Scientist: How does a binder grip a site that mixes greasy helix side chains with polar loop backbone and a chain end? The target is hydrogenase 3 maturation endopeptidase HyCI from a Thermoprotei archaeon, and the binder is a nanobody, numbered sequentially rather than by an antibody scheme.

Target: MTSSARRDGERKLEELVARVSQRGGRVLILCIGNPLRGDDAFGYLVYRRLKEMGVSTVIYAGSTPENVMGLIARARPSLLIVVDALMGGRSGELVIASLPEVKSPLPLTTHSLPLDVLVRLAGLRPSQVVVLGAYASRLEFGAKPSDEIVGAAEEAALLLLRALSTCRA

Starting nanobody: QVQLVESGGGLVQAGDSLRLSCAASGRYSSVARLGWFRQAPGKERERVASIARLIDDTDYADSVKGRFTISRDNAKRTLYLQMNTLKPEDTAVYYCAARTFDFERYWGQGTQVTVSS

The predicted pose of the binder on its target:
Amino acid sequence: MTSSARRDGERKLEELVARVSQRGGRVLILCIGNPLRGDDAFGYLVYRRLKEMGVSTVIYAGSTPENVMGLIARARPSLLIVVDALMGGRSGELVIASLPEVKSPLPLTTHSLPLDVLVRLAGLRPSQVVVLGAYASRLEFGAKPSDEIVGAAEEAALLLLRALSTCRA
Amino acid sequence: QVQLVESGGGLVQAGDSLRLSCAASGRYSSVARLGWFRQAPGKERERVASIARLIDDTDYADSVKGRFTISRDNAKRTLYLQMNTLKPEDTAVYYCAARTFDFERYWGQGTQVTVSS
């Protein structure tokens, strides 16, 4: 993500989180990925970092996000932030986009179901979902995550922490 | 799940300084932001200052900028408000507050600050 595009995405995310807070809603973060498959570790790395920072509103689904859709549906979040590795872009580049801006037929994530299907299983509208992704290049089983993905995960975790921390007391 | 207990209030003269403390217990790790609010007789409760638990982000009401400083010590689970150059209009009950990552809020019972002219 370029410096300007990243700032726009960060600002938009902070505004969405603030709006949910003002309306008394709930924000939930869903992290997806297999830490044993190179850059597919992105979601796990973000999850681990958020837990280390003390953020409690994060769920880790491994490679099977369908297994937690019932939990998400019962939580009835106003905003779901999906954290996942993406295909087809520059390695390590962060993307912050609302779900309707992600083309559903072709950005296959590394899990078995497309994101639009997962959203419907969770009982959410696409307008309630934001994707925070990083483009992966290394996906072999047993590979270490690339330096770009490790850096992207740290940036993503800090971005999420800032968005959740700056809402009013 | 988060309990807050204020201390340090009292009666002082205009121009004096006073330091408030707030001890937090329970699930402090769930707290995203801490703050001080105050309520003067006949007025609505207003935000005085707030600080994020995990990042350097603070916010102050215009009426206290330059005079009050909020800080926290995460190891001691304590929030502070240093109040300098106190004025009679600062007279109020001061409340410690915590907001969690789940957007739940917890309040202390308050501590009285009275500034005489």

Colleague: It has to cover nonpolar surface while satisfying the polar groups it buries. All structures and outcomes here are inferred from a model's predictions, not measured.

Scientist: In the binder's CDR1, R33 hydrogen-bonds to the backbone of target S165 and rests against A169. What does R33W do?

Colleague: It ranks lower, so the starting design stays. The tryptophan contacts target S165 and C167 and bonds to the T166 backbone. Other contacts form too, but binder R99 loses its hold on target C167 and A169, suggesting that the ring disturbs its neighbours.

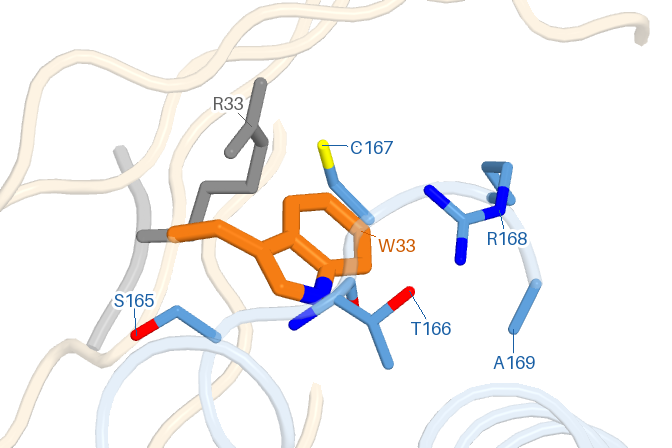
R33W beside target S165 through A169, with the old side chain gray, the new one orange and target residues blue. Throughout, dashed lines are the polar contacts of just the one model drawn; the description keeps to bonds found in a majority of the models.

Scientist: Binder T58, in CDR2, has no lasting contact with the target. What about T58I?

Colleague: The candidate ranks about level and is not kept. Isoleucine also finds no partner, which probably explains the indifference.

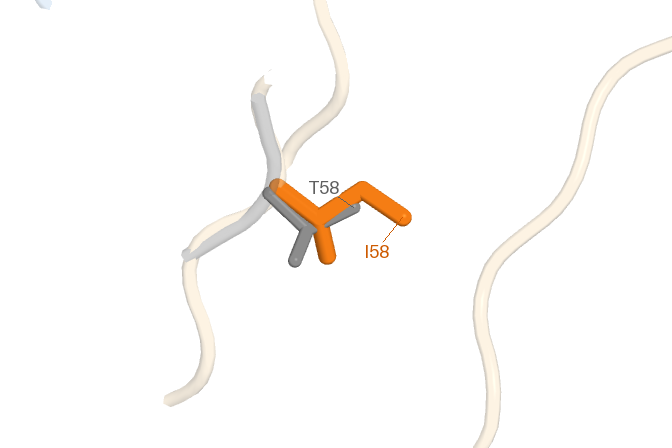
T58I, with no target residue near enough to draw.

Scientist: In CDR3, D102 only grazes target S56 and T57. How does D102E fare?

Colleague: Predicted binding is stronger, making this the best design so far. E102 hydrogen-bonds to S56 and lies against T57, while binder F103 gains contact with target L164. The extra methylene seems to bring the same carboxylate within reach of the loop.

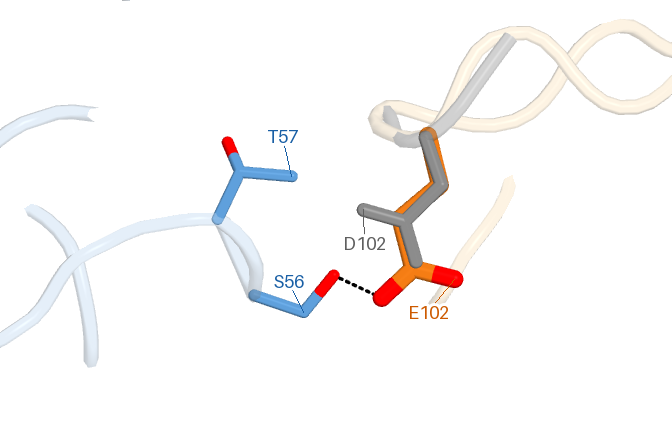
D102E with target S56 and T57.

Scientist: With E102 in place, binder R33 bonds to the target's S165 backbone and touches R168 and A169. And R33Y?

Colleague: It scores far below the best design so far, and the model cannot place the nanobody with confidence. As with tryptophan, an aromatic ring may be a poor substitute for arginine's flexible stem and hydrogen-bonding tip.

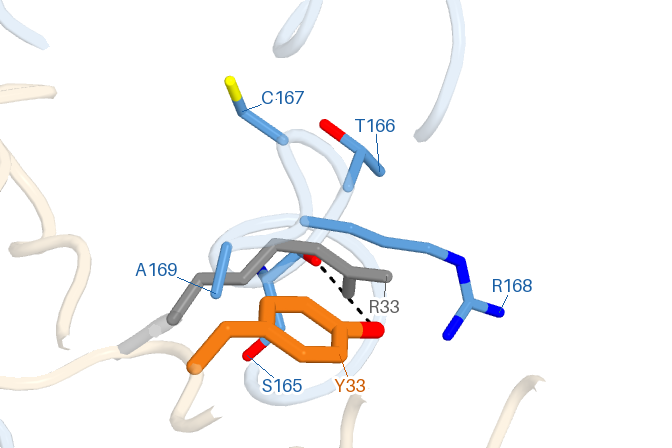
R33Y with target S165 through A169.

Scientist: Next door in CDR1, A32 just brushes target L164 and S165. What happens with A32E?

Colleague: By the model, it is much less likely to bind, so alanine stays. No reliable arrangement emerges. Perhaps a larger, charged group cannot fit beside the end of that helix.

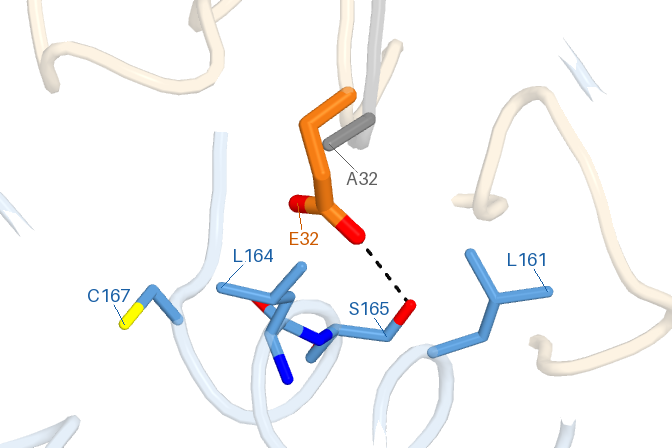
A32E with target L161, L164, S165 and C167.

Scientist: F101, in CDR3, nestles among target G54, V55, L161 and L164. How does F101M compare?

Colleague: It ranks far lower and is dropped. Methionine retains only V55, and binder R33 loses contact with target A169. A slim, flexible chain apparently cannot span loop and helix as the broad ring does.

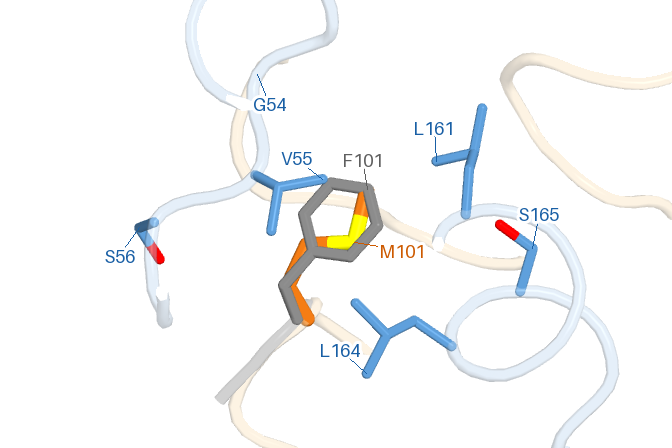
F101M with target G54, V55, S56, L161, L164 and S165.

Scientist: CDR1's S29 makes glancing contact with target G54. What comes of S29P?

Colleague: It scores above the best design so far and replaces it. Proline itself only skims target M53 and G54, but binder R53 gains a hydrogen bond to the M53 backbone. Proline restricts backbone motion, so it may help indirectly by shaping the binder's loops.

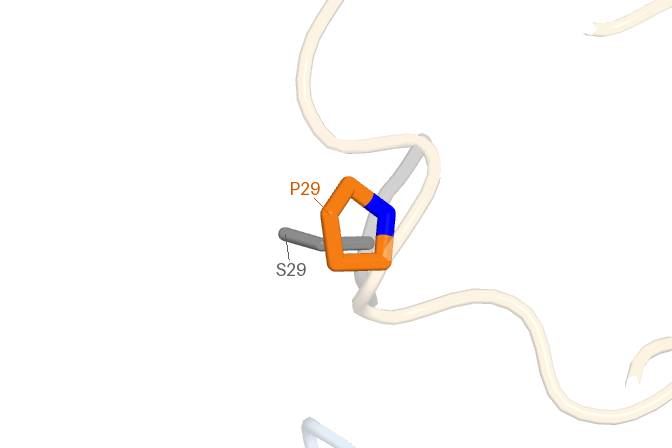
S29P, with no target residue close enough to show.

Scientist: In CDR2, I55 leans on target L161, R162 and S165. What about I55S?

Colleague: Predicted binding is stronger, and the change joins D102E and S29P. Serine makes no persistent contact, and the salt bridge from binder D57 to target R162 disappears. However, binder R33 and D59 now touch target C167, while binder R99 leaves C167 and bonds to the target's T166 backbone. Removing bulk may let the nanobody settle better against the target's tail.

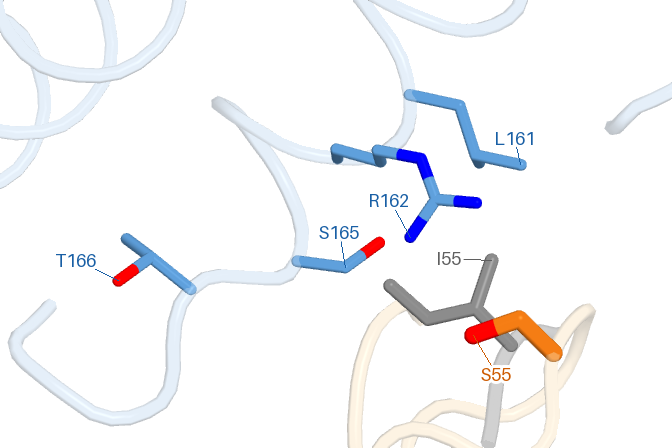
I55S with target L161, R162, S165 and T166.

Scientist: CDR3's F103 now sits against target V17, S21 and V27. What does F103Y give?

Colleague: A far lower ranking, so phenylalanine stays. The model offers no dependable complex. Tyrosine adds only a hydroxyl, which might crowd this largely nonpolar patch or be buried without a partner.

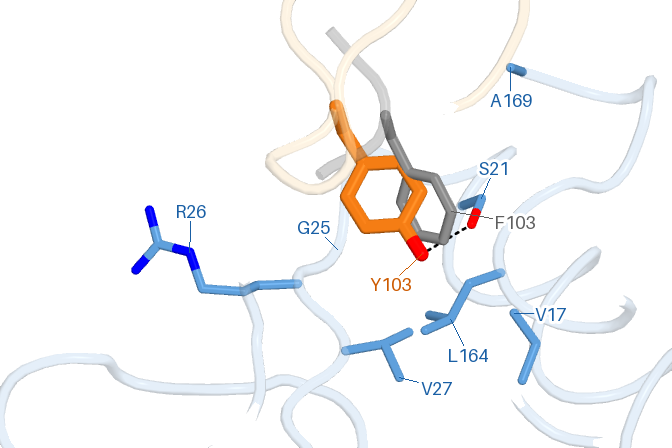
F103Y with target residues including V17, S21, V27 and L164.

Scientist: Binder R53, in CDR2, has that hydrogen bond to the backbone of target M53. How does R53W do?

Colleague: Predicted binding is much weaker, and the change is discarded. Tryptophan holds no steady contact, and binder F101 loses target G54, although binder E102 gains packing against target S56. The backbone bond may help seat this loop against the F101 ring.

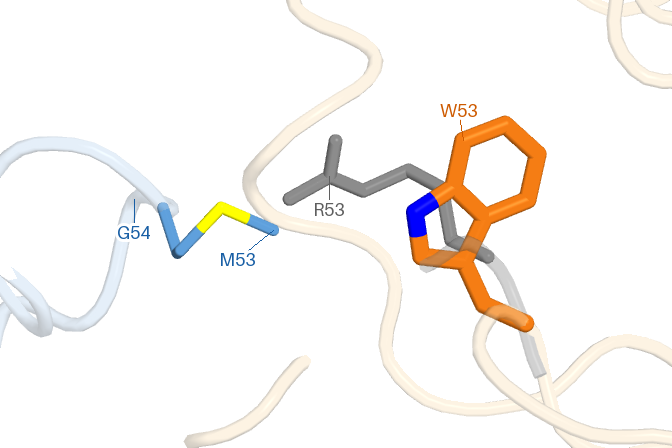
R53W with target M53 and G54.

Scientist: Binder E102 bonds to target S56 and touches T57. Where does E102Y land?

Colleague: Far below the best design so far. Its placement is too uncertain to read contacts from. Tyrosine can form hydrogen bonds, but its bulky, neutral ring presumably cannot reproduce the carboxylate's geometry.

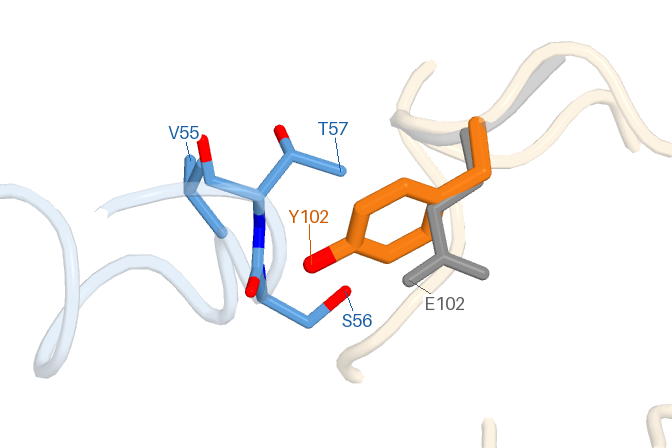
E102Y laid onto the earlier design's pose, with target V55, S56 and T57.

Scientist: Binder R33 currently bonds to the target's S165 backbone and lies against C167. What if the change is R33S?

Colleague: The model rates it much less likely to bind and finds no convincing placement. Serine is probably too short to reach that backbone, so excess bulk cannot be the only problem for substitutes here.

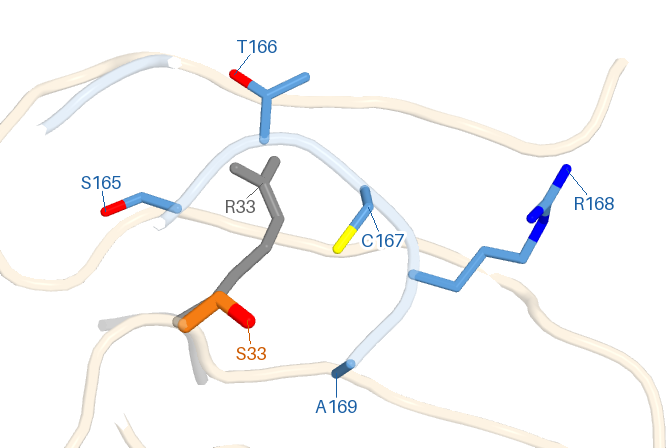
R33S with target S165 through A169.

Scientist: And R33K, starting from those same contacts with target S165 and C167?

Colleague: That also ranks far lower, with no trustworthy pose. Lysine keeps the positive charge but lacks arginine's flat guanidinium group and its spread of hydrogen-bond donors. Taken with the other substitutions, this suggests that reach and bonding geometry matter beyond charge.

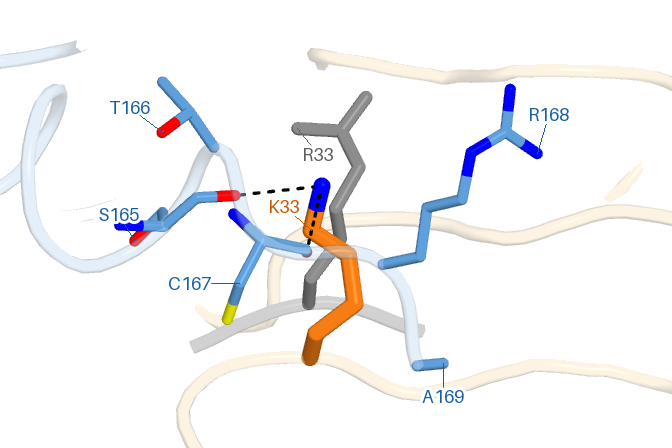
R33K with target S165 through A169.

Scientist: Back at binder R53, bonded to the target's M53 backbone, what does R53E do?

Colleague: It scores far below the best design so far, and the docking is unresolved. Glutamate's carboxylate cannot donate a hydrogen bond to a backbone carbonyl. Since tryptophan also fares badly, the position seems to need a long, flexible donor.

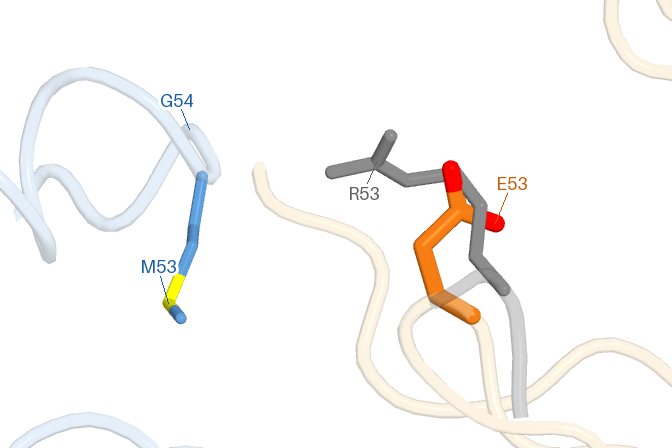
R53E laid onto the earlier design's pose, with target M53 and G54.

Scientist: Binder F101 still touches target G54, V55, L161 and L164. How about F101V?

Colleague: Much weaker binding is predicted, without a settled pose. Valine is hydrophobic but short and branched. Together with methionine, it suggests that greasiness is insufficient without the ring's size and shape.

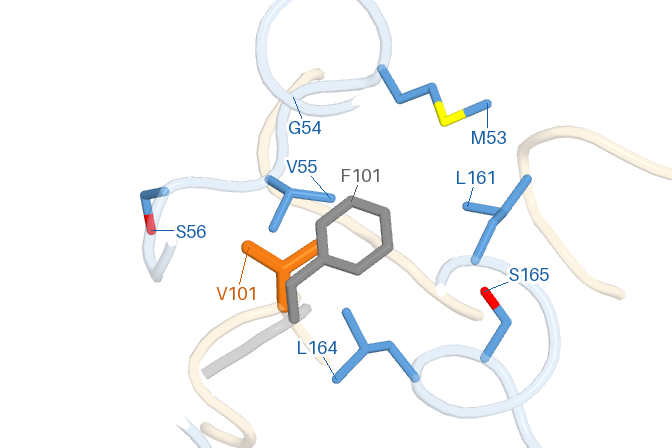
F101V laid onto the earlier design's pose, with target residues including G54, V55, L161 and L164.

Scientist: In CDR3, R105 hydrogen-bonds to the backbone of A169, the target's terminal residue. What follows from R105I?

Colleague: The candidate ranks far lower, so arginine stays. Isoleucine has no stable contact, and binder F103 shifts from target V27 toward L164 and A169. A hydrocarbon side chain cannot replace the hydrogen bond, whose loss may also unsettle the neighbouring packing.

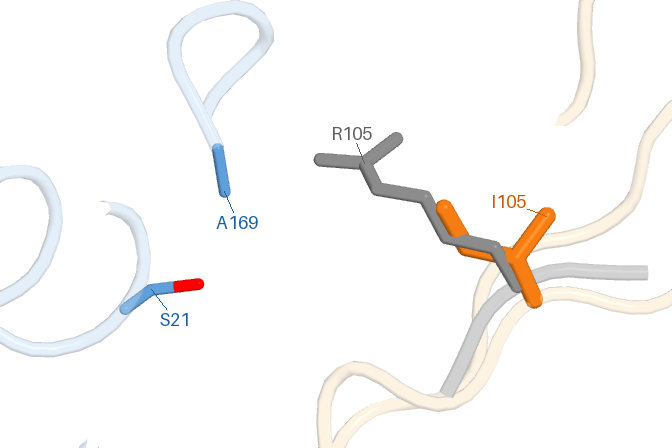
R105I with target S21 and A169.

Scientist: What about E102L, where the binder's glutamate bonds to target S56 and rests on T57?

Colleague: By the model, it is far less likely to bind, and no clear arrangement appears. Leucine cannot hydrogen-bond through its side chain. Alongside aspartate and tyrosine, it points to a need for a carboxylate at glutamate's reach.

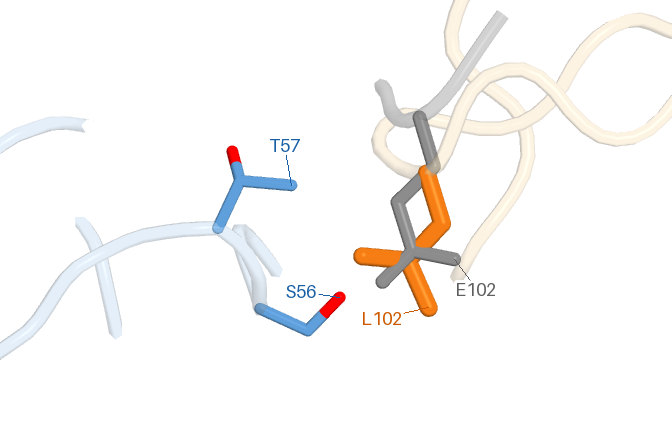
E102L with target S56 and T57.

Scientist: Which design comes out best overall?

Colleague: The one carrying S29P/I55S/D102E. It ranks far higher than the start, and its interface is confidently predicted.

Final nanobody: QVQLVESGGGLVQAGDSLRLSCAASGRYPSVARLGWFRQAPGKERERVASIARLSDDTDYADSVKGRFTISRDNAKRTLYLQMNTLKPEDTAVYYCAARTFEFERYWGQGTQVTVSS

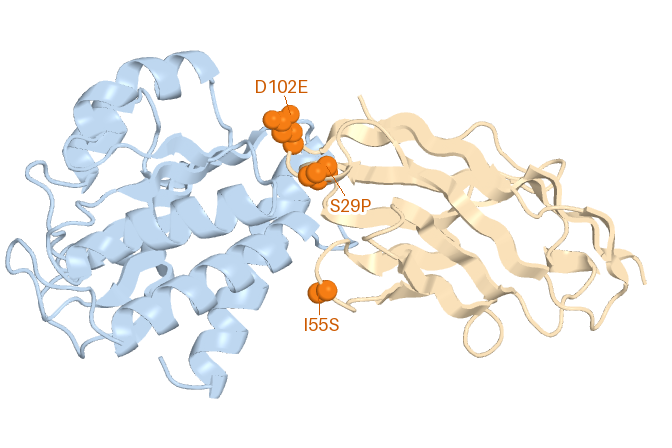
The whole final complex, with the target pale blue, the binder pale orange and side chains that differ from the start as orange spheres.

Scientist: So what does this target want from a binder?

Colleague: The predictions favor phenylalanines on its nonpolar patches: binder F101 across target G54, V55, L161 and L164, and binder F103 against target V17, S21 and V27. Around them, they favor arginines that bond to target backbone, with binder R33 reaching S165, R53 reaching M53 and R105 reaching A169. Binder E102 supplies a carboxylate long enough to meet target S56. Binder R99 also bonds to the backbone of target L164 and T166, and binder L54 covers target M53 and L161, though no candidate tests either position.

At the binder's edges, the predictions favor proline at 29, serine over isoleucine at 55 and alanine over glutamate at 32. They disfavor trading the F101 ring for smaller aliphatic groups, adding a hydroxyl to F103, removing the carboxylate at 102 or replacing the tested arginines, even with lysine at 33.